Mutating a nanobody against an SDR family oxidoreductase

The target was an SDR family oxidoreductase from Actinomycetes, possibly a single domain of it: MKIDLSGRTALVTGSTSGIGEATAQALAGAGAEVVINGREPGSVAETTKRLGVGGITADVGTAEGAAALVEQLPDADILVNNVGMFVTRPVFEITDEEWLRIYEVNVLSGVRLARHYTPRMAGRG

The starting binder was a 115-residue nanobody: QVQLVESGGALVQPGGSLRLSCAASGFTLSNGLMRWYRQAPGKEREWVAGMQLATGGTSYEDSVKGRFTISRDDARNTVYLQMNSLKPEDTAVYYCNVIRTNAYWGQGTQVTVSS

Here is the predicted structure of the unmutated complex.
């Protein structure tokens, strides 16, 4: 299959390893201007070198990190929300605070970014 | 300190040409994304062109294809935007933007296309 994403900017969150990195690599291979993301500066630096793409260090699981990321990358044509966390302990051992953190990372991270990028994508067409 | 400095903006007649420069200091333009944006009066900043620094791959917004060309000079750690067949609608402040492990923006350089 031949997909040509030349001229498109793609943001892939949580992409310094695993499925996120593989997704970023595939988008770059299709010609997209790819921006990877991670919480740790070292991992972002290593991944940008490995893939030859751009990167932004930010913890998008927080409101501050999401805001910092959108400030640095105001527009994107493709958003891949890949940030998430699991807690593998029994339900009775998971505190209310941990549940709120799981919700913030797994749900709000994507909502915050989509809230910013989706209207801008629509306004371009 | 990481800096991007644009230069080369000028007043030019329609049909003319101009070359903008984006000189980087504090890091080497070896990987990441380099992009040119522009902002006309009363409008939002818009993407014009981009280069994937590791591969040299380039892309352009439709209205500038065939008229603008990105190139670079690794020895000077500088990226250029060659602008040919300039039109009044190309009038804007032009910004360079580099995304490596964070995003960096220059201060902008004014291009005015007018009789």
């Amino acid at each position: 299959m031949k997909i040509d994403l030349s001229g498109r900017t793609a943001l892939v969150t949580g992409s310094t390893s695993g499925i996120g990195e593989a997704t970023a690599q595939a988008l770059a291979g299709a010609g997209a201007e790819v921006v990877i993301n991670g919480r740790e500066p070292g991992s972002v630096a290593e991944t940008t070198k490995r893939l030859g793409v751009g990167g932004i260090t930010a913890d998008v699981g927080t409101a501050e990190g999401a805001a910092a990321l959108v400030e640095q990358l105001p527009d994107a044509d493709i958003l891949v929300n890949n940030v998430g966390m699991f807690v593998t302990r029994p339900v009775f051992e998971i505190t209310d605070e941990e549940w709120l953190r799981i919700y913030e990372v797994n749900v709000l991270s994507g909502v915050r970014l989509a809230r910013h990028y989706t209207p801008r994508m629509a306004g371009r067409g | 300190q990481v800096q991007l400095v644009e230069s080369g903006g000028a007043l030019v007649q329609p049909g003319g040409s101009l070359r903008l420069s984006c000189a980087a200091s504090g890091f080497t333009l070896s990987n990441g994304l380099m992009r040119w944006y522009r902002q006309a009066p009363g409008k939002e900043r818009e993407w014009v062109a981009g280069m994937q620094l590791a591969t040299g791959g380039t892309s352009y917004e439709d209205s500038v294809k065939g008229r603008f060309t990105i190139s670079r000079d690794d020895a000077r750690n500088t990226v250029y935007l060659q602008m040919n067949s300039l039109k009044p609608e190309d009038t804007a402040v032009y910004y360079c933007n580099v995304i490596r492990t964070n995003a960096y923006w220059g201060q902008g350089t004014q291009v005015t296309v007018s009789s």

Residues are numbered sequentially along each chain, not by an antibody scheme. Every structure and effect on binding described here was predicted by computer, and none was measured.

The site centred on the target's strand residues Glu33 to Val35 and Gly54 to Thr57. The binder's CDR3 paired backbone to backbone with target Gly55 and Thr57, while its Arg35 and Ser59 engaged target Glu33. Each trial mutated the best design so far, called the parent sequence.

1. R35F in CDR1 with G50N in CDR2 ranked far lower than the parent sequence. Binder Arg35 had made a salt bridge with target Glu33 and a hydrogen bond to Thr9, whereas binder Gly50 had only grazed Glu33. Phenylalanine can form neither bond, a plausible cause, but the variant could not be placed reliably on the target.

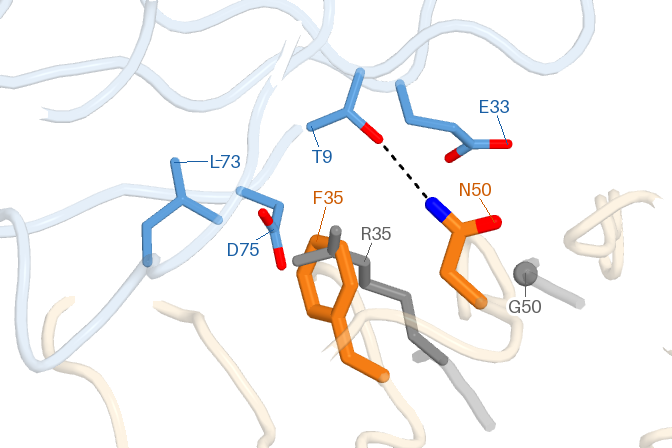
R35F and G50N near target Thr9, Glu33, Leu73 and Asp75, with old side chains gray, new ones orange and target residues blue. Dashes in these pictures mark polar contacts in a single prediction; the text goes by what most predictions agree on, which may be fewer bonds.

2. L33M in CDR1 and A103E in CDR3 were expected to reduce affinity greatly. Binder Leu33 had rested on target Glu33, and binder Ala103 had lain against Gln72, hydrogen bonding to it through its own backbone. A glutamate might be unwelcome near the target's acidic Glu71, though no dependable complex emerged to test that idea.

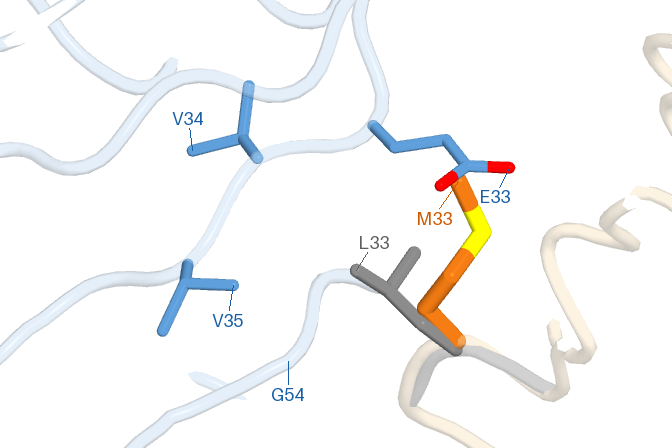
L33M, laid onto the earlier design's pose, beside target Glu33, Val34, Val35 and Gly54.

3. With R100K and T101V, both in CDR3, the design ranked about level with the parent sequence, which was retained. Lys100 preserved the backbone bond to target Gly55, an interaction that needs no particular side chain. Val101 kept threonine's contacts with target Ala45 and Thr57 but lost those with Val44 and Gly55. Both replacements were conservative, which may explain the tolerance.

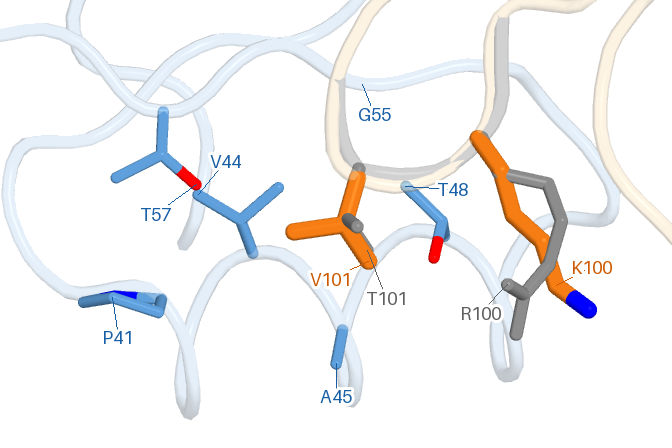
T101V and R100K with target Val44, Ala45, Thr48, Gly55 and Thr57.

4. The CDR1 pair G32W and L33F ranked lower. Trp32 packed against target Val53, which glycine had scarcely reached, Phe33 stayed on Glu33, and binder Ile99 gained contact with Leu73. However, binder Ala54 left target Gly52, and Thr101 lost both Val44 and its backbone bond to Gly55. The added bulk probably shifted the neighbouring loops.

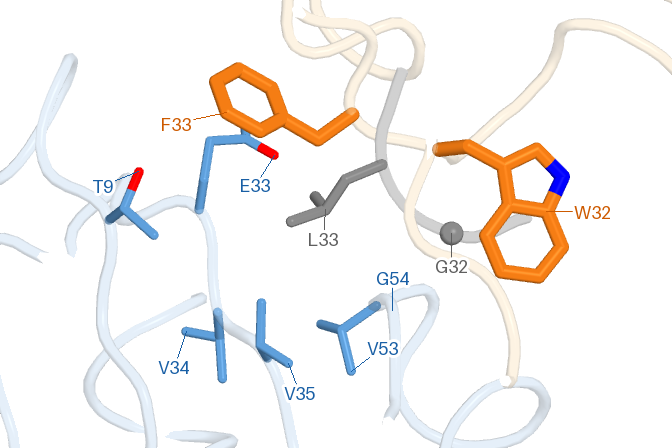
L33F and G32W near target Glu33, Val35, Val53 and Gly54.

5. A large drop in affinity was predicted for R35T in CDR1 with I99H in CDR3. The binder's position became uncertain, so only the old contacts offered clues. Threonine is short and uncharged, unable to replace arginine's salt bridge to target Glu33. Polar histidine seemed ill suited to the patch of target Val35, Gly54 and Ile56 that Ile99 had covered.

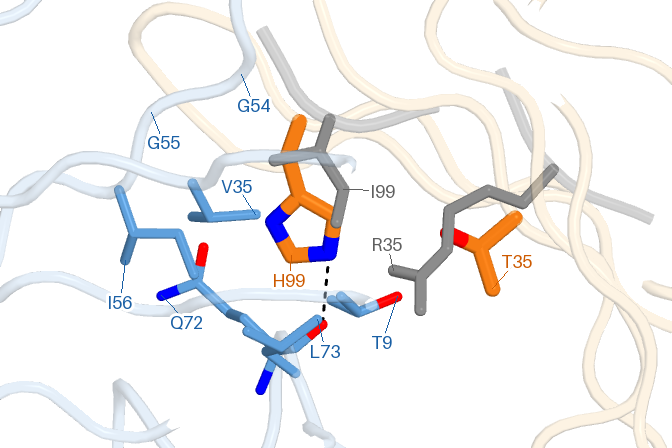
I99H and R35T with target Thr9, Val35, Gly54 and Ile56.

6. G50A in CDR2 combined with A103H in CDR3 ranked far lower. Both enlarged small binder residues, one at the fringe of target Glu33 and the other against Gln72. Crowding at either spot was conceivable, but there was no trustworthy binding geometry from which to judge.

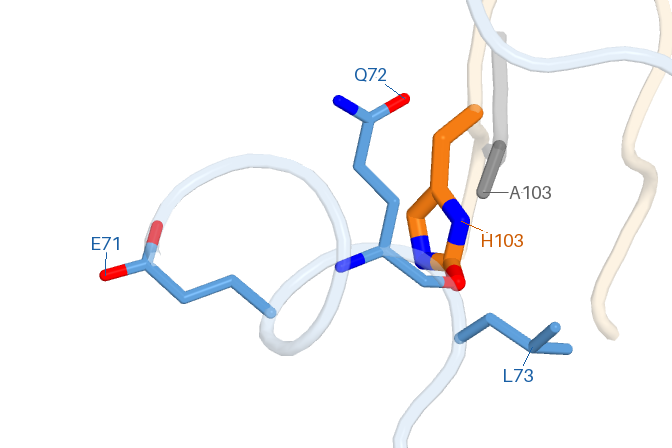
A103H beside target Glu71, Gln72 and Leu73.

7. The CDR3 mutations I99E and T101P were expected to reduce affinity sharply. No convincing complex was obtained, although chemistry suggested two reasons. Glutamate would bring a charge onto the target's hydrophobic Val35 and Ile56. Proline lacks an amide hydrogen and could disrupt the backbone pairing that Thr101 had made with target Gly55 and Thr57.

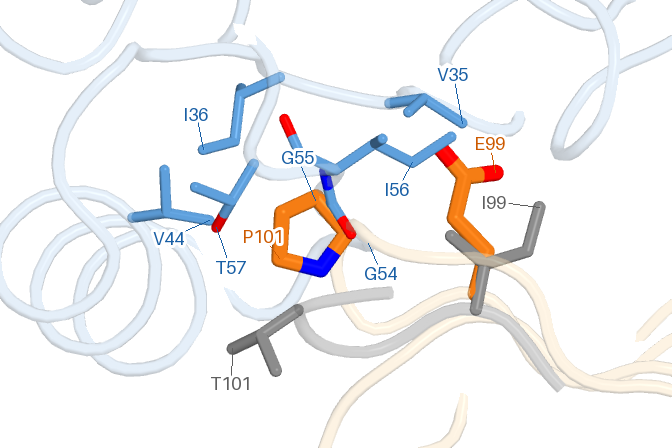
I99E and T101P, laid onto the earlier design's pose, near target Val35, Gly55, Ile56 and Thr57.

8. N31V in CDR1 with Q52R in CDR2 ranked higher, and both entered the parent sequence. Val31 packed on target Thr48, which asparagine had only brushed. Arg52 exchanged glutamine's bond to the backbone of target Ala32 for bonds to the backbone of Ala28, Leu51 and Gly52, and binder Leu33 gained contact with Gly54. Arginine's several hydrogen bond donors suit clustered carbonyls, though either mutation could have driven the gain.

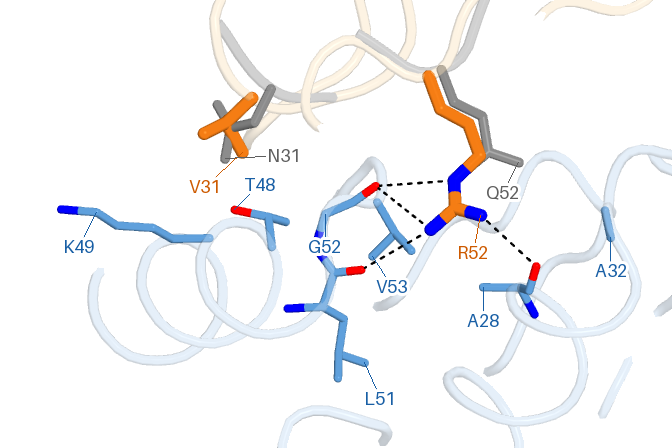
Q52R and N31V with target Ala28, Thr48, Leu51 and Gly52.

9. G32E and L33V, neighbours in CDR1, ranked far below the new parent sequence. Binder Gly32 had sat just off target Val53 and Gly54, and Leu33 had spanned Glu33 and Gly54. Glutamate may have been repelled by target Glu33, or valine may have been too short, but the prediction settled on no clear arrangement.

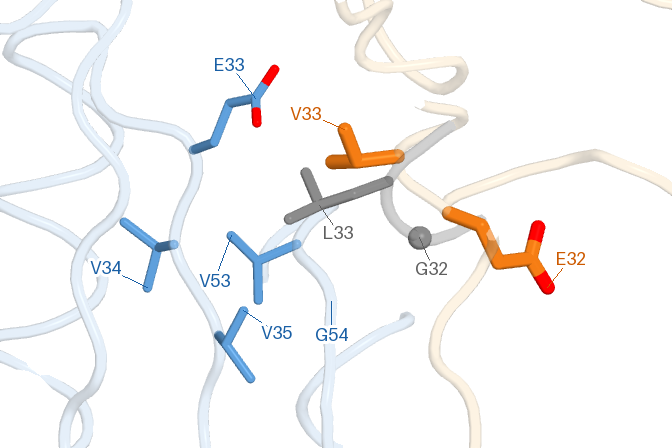
L33V and G32E, laid onto the earlier design's pose, near target Glu33, Val53 and Gly54.

10. G57R in CDR2 together with T101V in CDR3 was expected to enhance affinity, and both were carried forward. Where glycine had made no lasting contact, Arg57 hydrogen bonded to target Ser6 and lay against Gly31. Val101 kept all of threonine's contacts and added target Pro41, as befits a nonpolar side chain beside Val44 and Ala45. Since T101V had been part of a neutral pair in trial 3, Arg57 may have mattered more, but neither was tested alone.

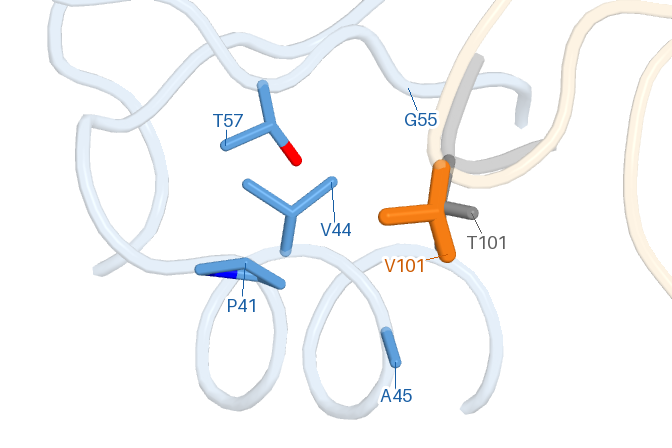
T101V among target Pro41, Val44, Ala45, Gly55 and Thr57.

11. G50S in CDR2 and V101I in CDR3 ranked lower. Ile101 reproduced valine's contacts, and binder Asn102 gained one with target Gln72. Ser50 hydrogen bonded to target Glu33, but binder Arg35 lost its bonds to Glu33 and Thr9, and Leu33 left Gly54. Serine appeared to have gained its bond at the expense of a more valuable salt bridge.

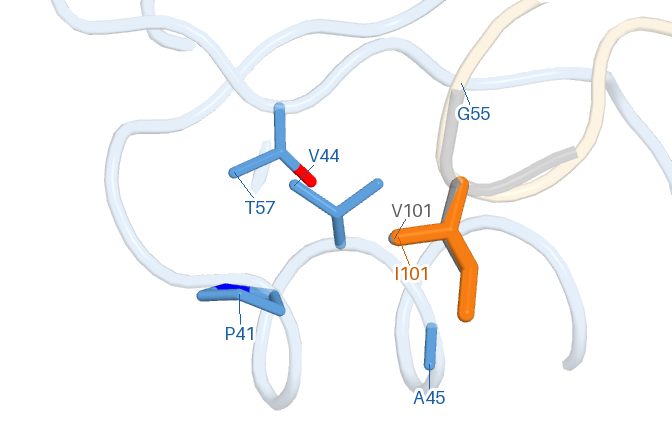
V101I with target Pro41, Val44, Ala45, Gly55 and Thr57.

12. S30D in CDR1 with N102Y in CDR3 ranked higher and became the parent sequence. Neither serine nor aspartate at binder position 30 held a persistent contact. Tyr102 packed against target Thr57, replacing asparagine's backbone bond to Gly55. The broad aromatic ring was the likelier contributor, although an indirect effect of Asp30 could not be excluded.

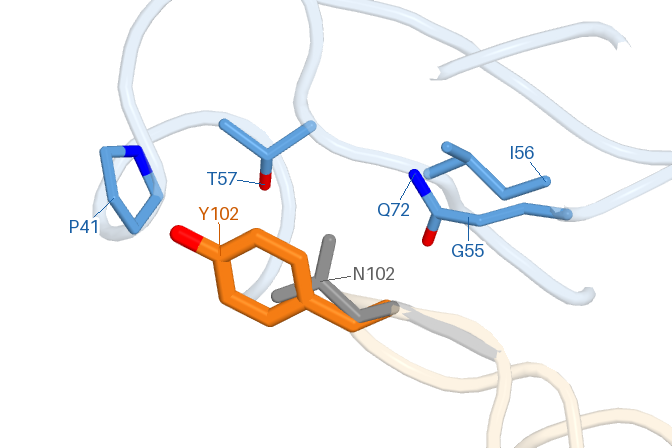
N102Y near target Pro41, Gly55, Thr57 and Gln72.

13. Affinity was expected to fall steeply with L33I in CDR1 and R52K in CDR2. Ile33 kept target Glu33 but lost Gly54. Lys52 gave up the backbone of target Leu51 and Gly52 for that of Gly31 and Ala32, and lay against Glu33. A salt bridge that the parent sequence made between framework Glu44 and target Arg120 also disappeared. Side chain shape seemed to matter here even with charge and hydrophobicity preserved.

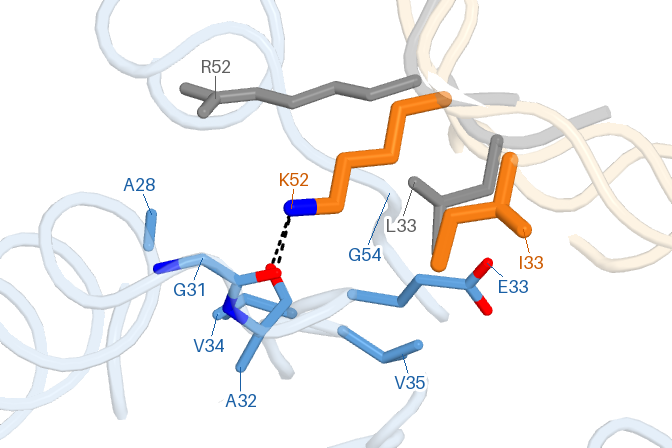
R52K and L33I with target Gly31, Ala32, Glu33 and Gly54.

14. G50K in CDR2 paired with V101I in CDR3 ranked lower. Ile101 again matched valine's contacts. Lys50 made a salt bridge with target Glu33 and a hydrogen bond to Thr9, and binder Arg57 bonded to the Gly31 backbone. Meanwhile binder Arg35 and Glu44 lost their salt bridges, and Leu33 left target Gly54. Lysine apparently competed with Arg35 instead of reinforcing it.

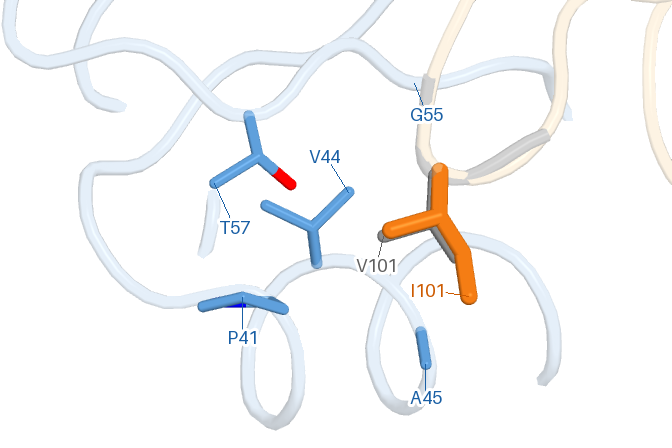
V101I beside target Pro41, Val44, Ala45, Gly55 and Thr57.

15. The variant carrying G50N in CDR2 and V101L in CDR3 ranked far lower. Asn50 pressed on target Glu33, binder Arg35 lost both its bonds, and Leu33 again left Gly54. Leu101 kept the backbone pairing but missed target Pro41. New contacts from binder Arg52 to Ala32 and from Tyr102 to Gln72 did not compensate. Once more, a side chain at position 50 seemed to dislodge Arg35.

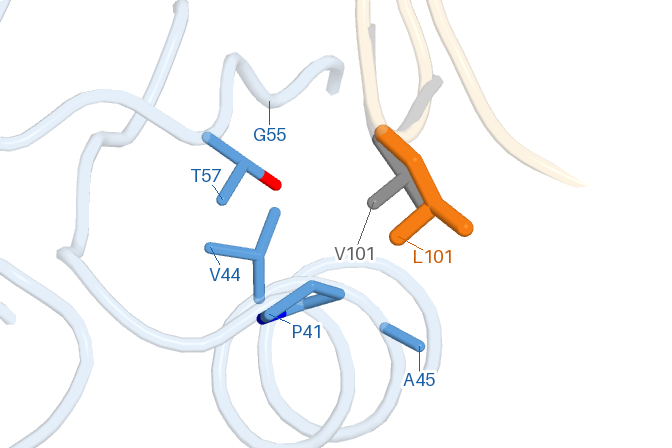
V101L among target Pro41, Val44, Ala45, Gly55 and Thr57.

16. L33F in CDR1 with R57L in CDR2 was expected to reduce affinity substantially. Phe33 extended its packing to target Val34 and Val53, and binder Gly32 gained a backbone bond to Val53. Yet Leu57 could not replace arginine's bond to target Ser6, and the links from binder Arg35 to Thr9, Ser59 to Glu33 and Glu44 to Arg120 were lost. The extra packing probably did not repay these polar losses.

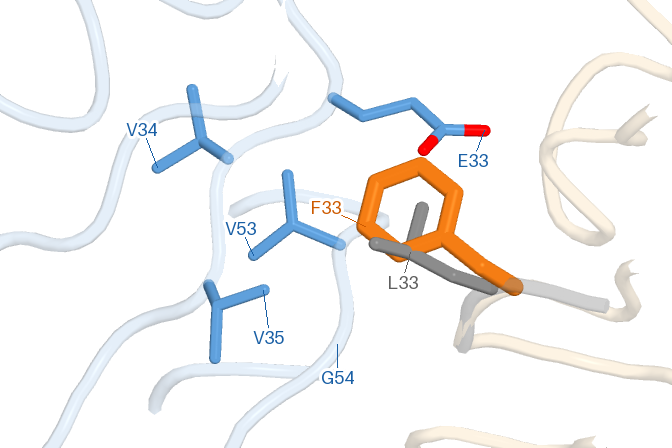
L33F against target Glu33, Val34, Val53 and Gly54.

The best design came from trial 12 and carried S30D, N31V, Q52R, G57R, T101V and N102Y. It ranked far higher than the starting nanobody, with a confidently predicted interface: QVQLVESGGALVQPGGSLRLSCAASGFTLDVGLMRWYRQAPGKEREWVAGMRLATGRTSYEDSVKGRFTISRDDARNTVYLQMNSLKPEDTAVYYCNVIRVYAYWGQGTQVTVSS

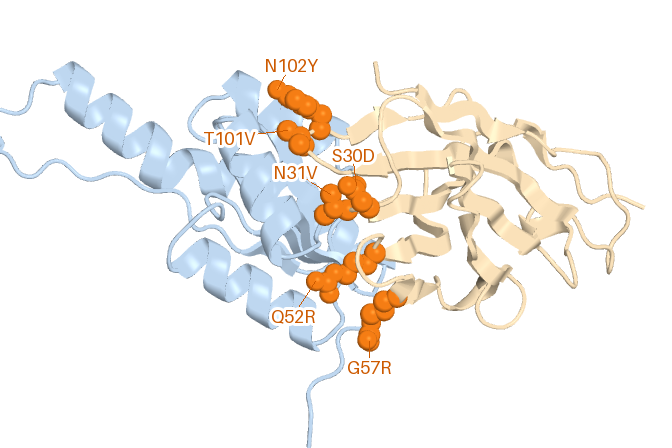
The whole final complex, with the target pale blue, the binder pale orange and side chains that differ from the start as orange spheres.

Taken together, the predictions favored a CDR3 whose backbone paired with target Gly55 and Thr57, supported by nonpolar side chains: Ile99 on Val35 and Ile56, Val101 on Pro41, Val44 and Ala45, and aromatic Tyr102 on Thr57. Small Ala103 lay against target Gln72, and framework Trp105 against Pro74. Around target Glu33, they favored the binder's positively charged Arg35, hydrogen bonding Ser59 and aliphatic Leu33, with glycine leaving room at position 50. At the rim, they favored long hydrogen bond donors, Arg52 for the target's Leu51 and Gly52 backbone and Arg57 for Ser6, along with Val31 on Thr48 and Glu44 opposite Arg120.

The predictions disfavored variants that replaced binder Leu33 or Arg35, enlarged Gly32, Gly50 or Ala103, or put polar residues at 99 or proline at 101. Mutations always came in pairs, so these preferences were inferences, best supported at positions 33 and 50, where several replacements all ranked lower.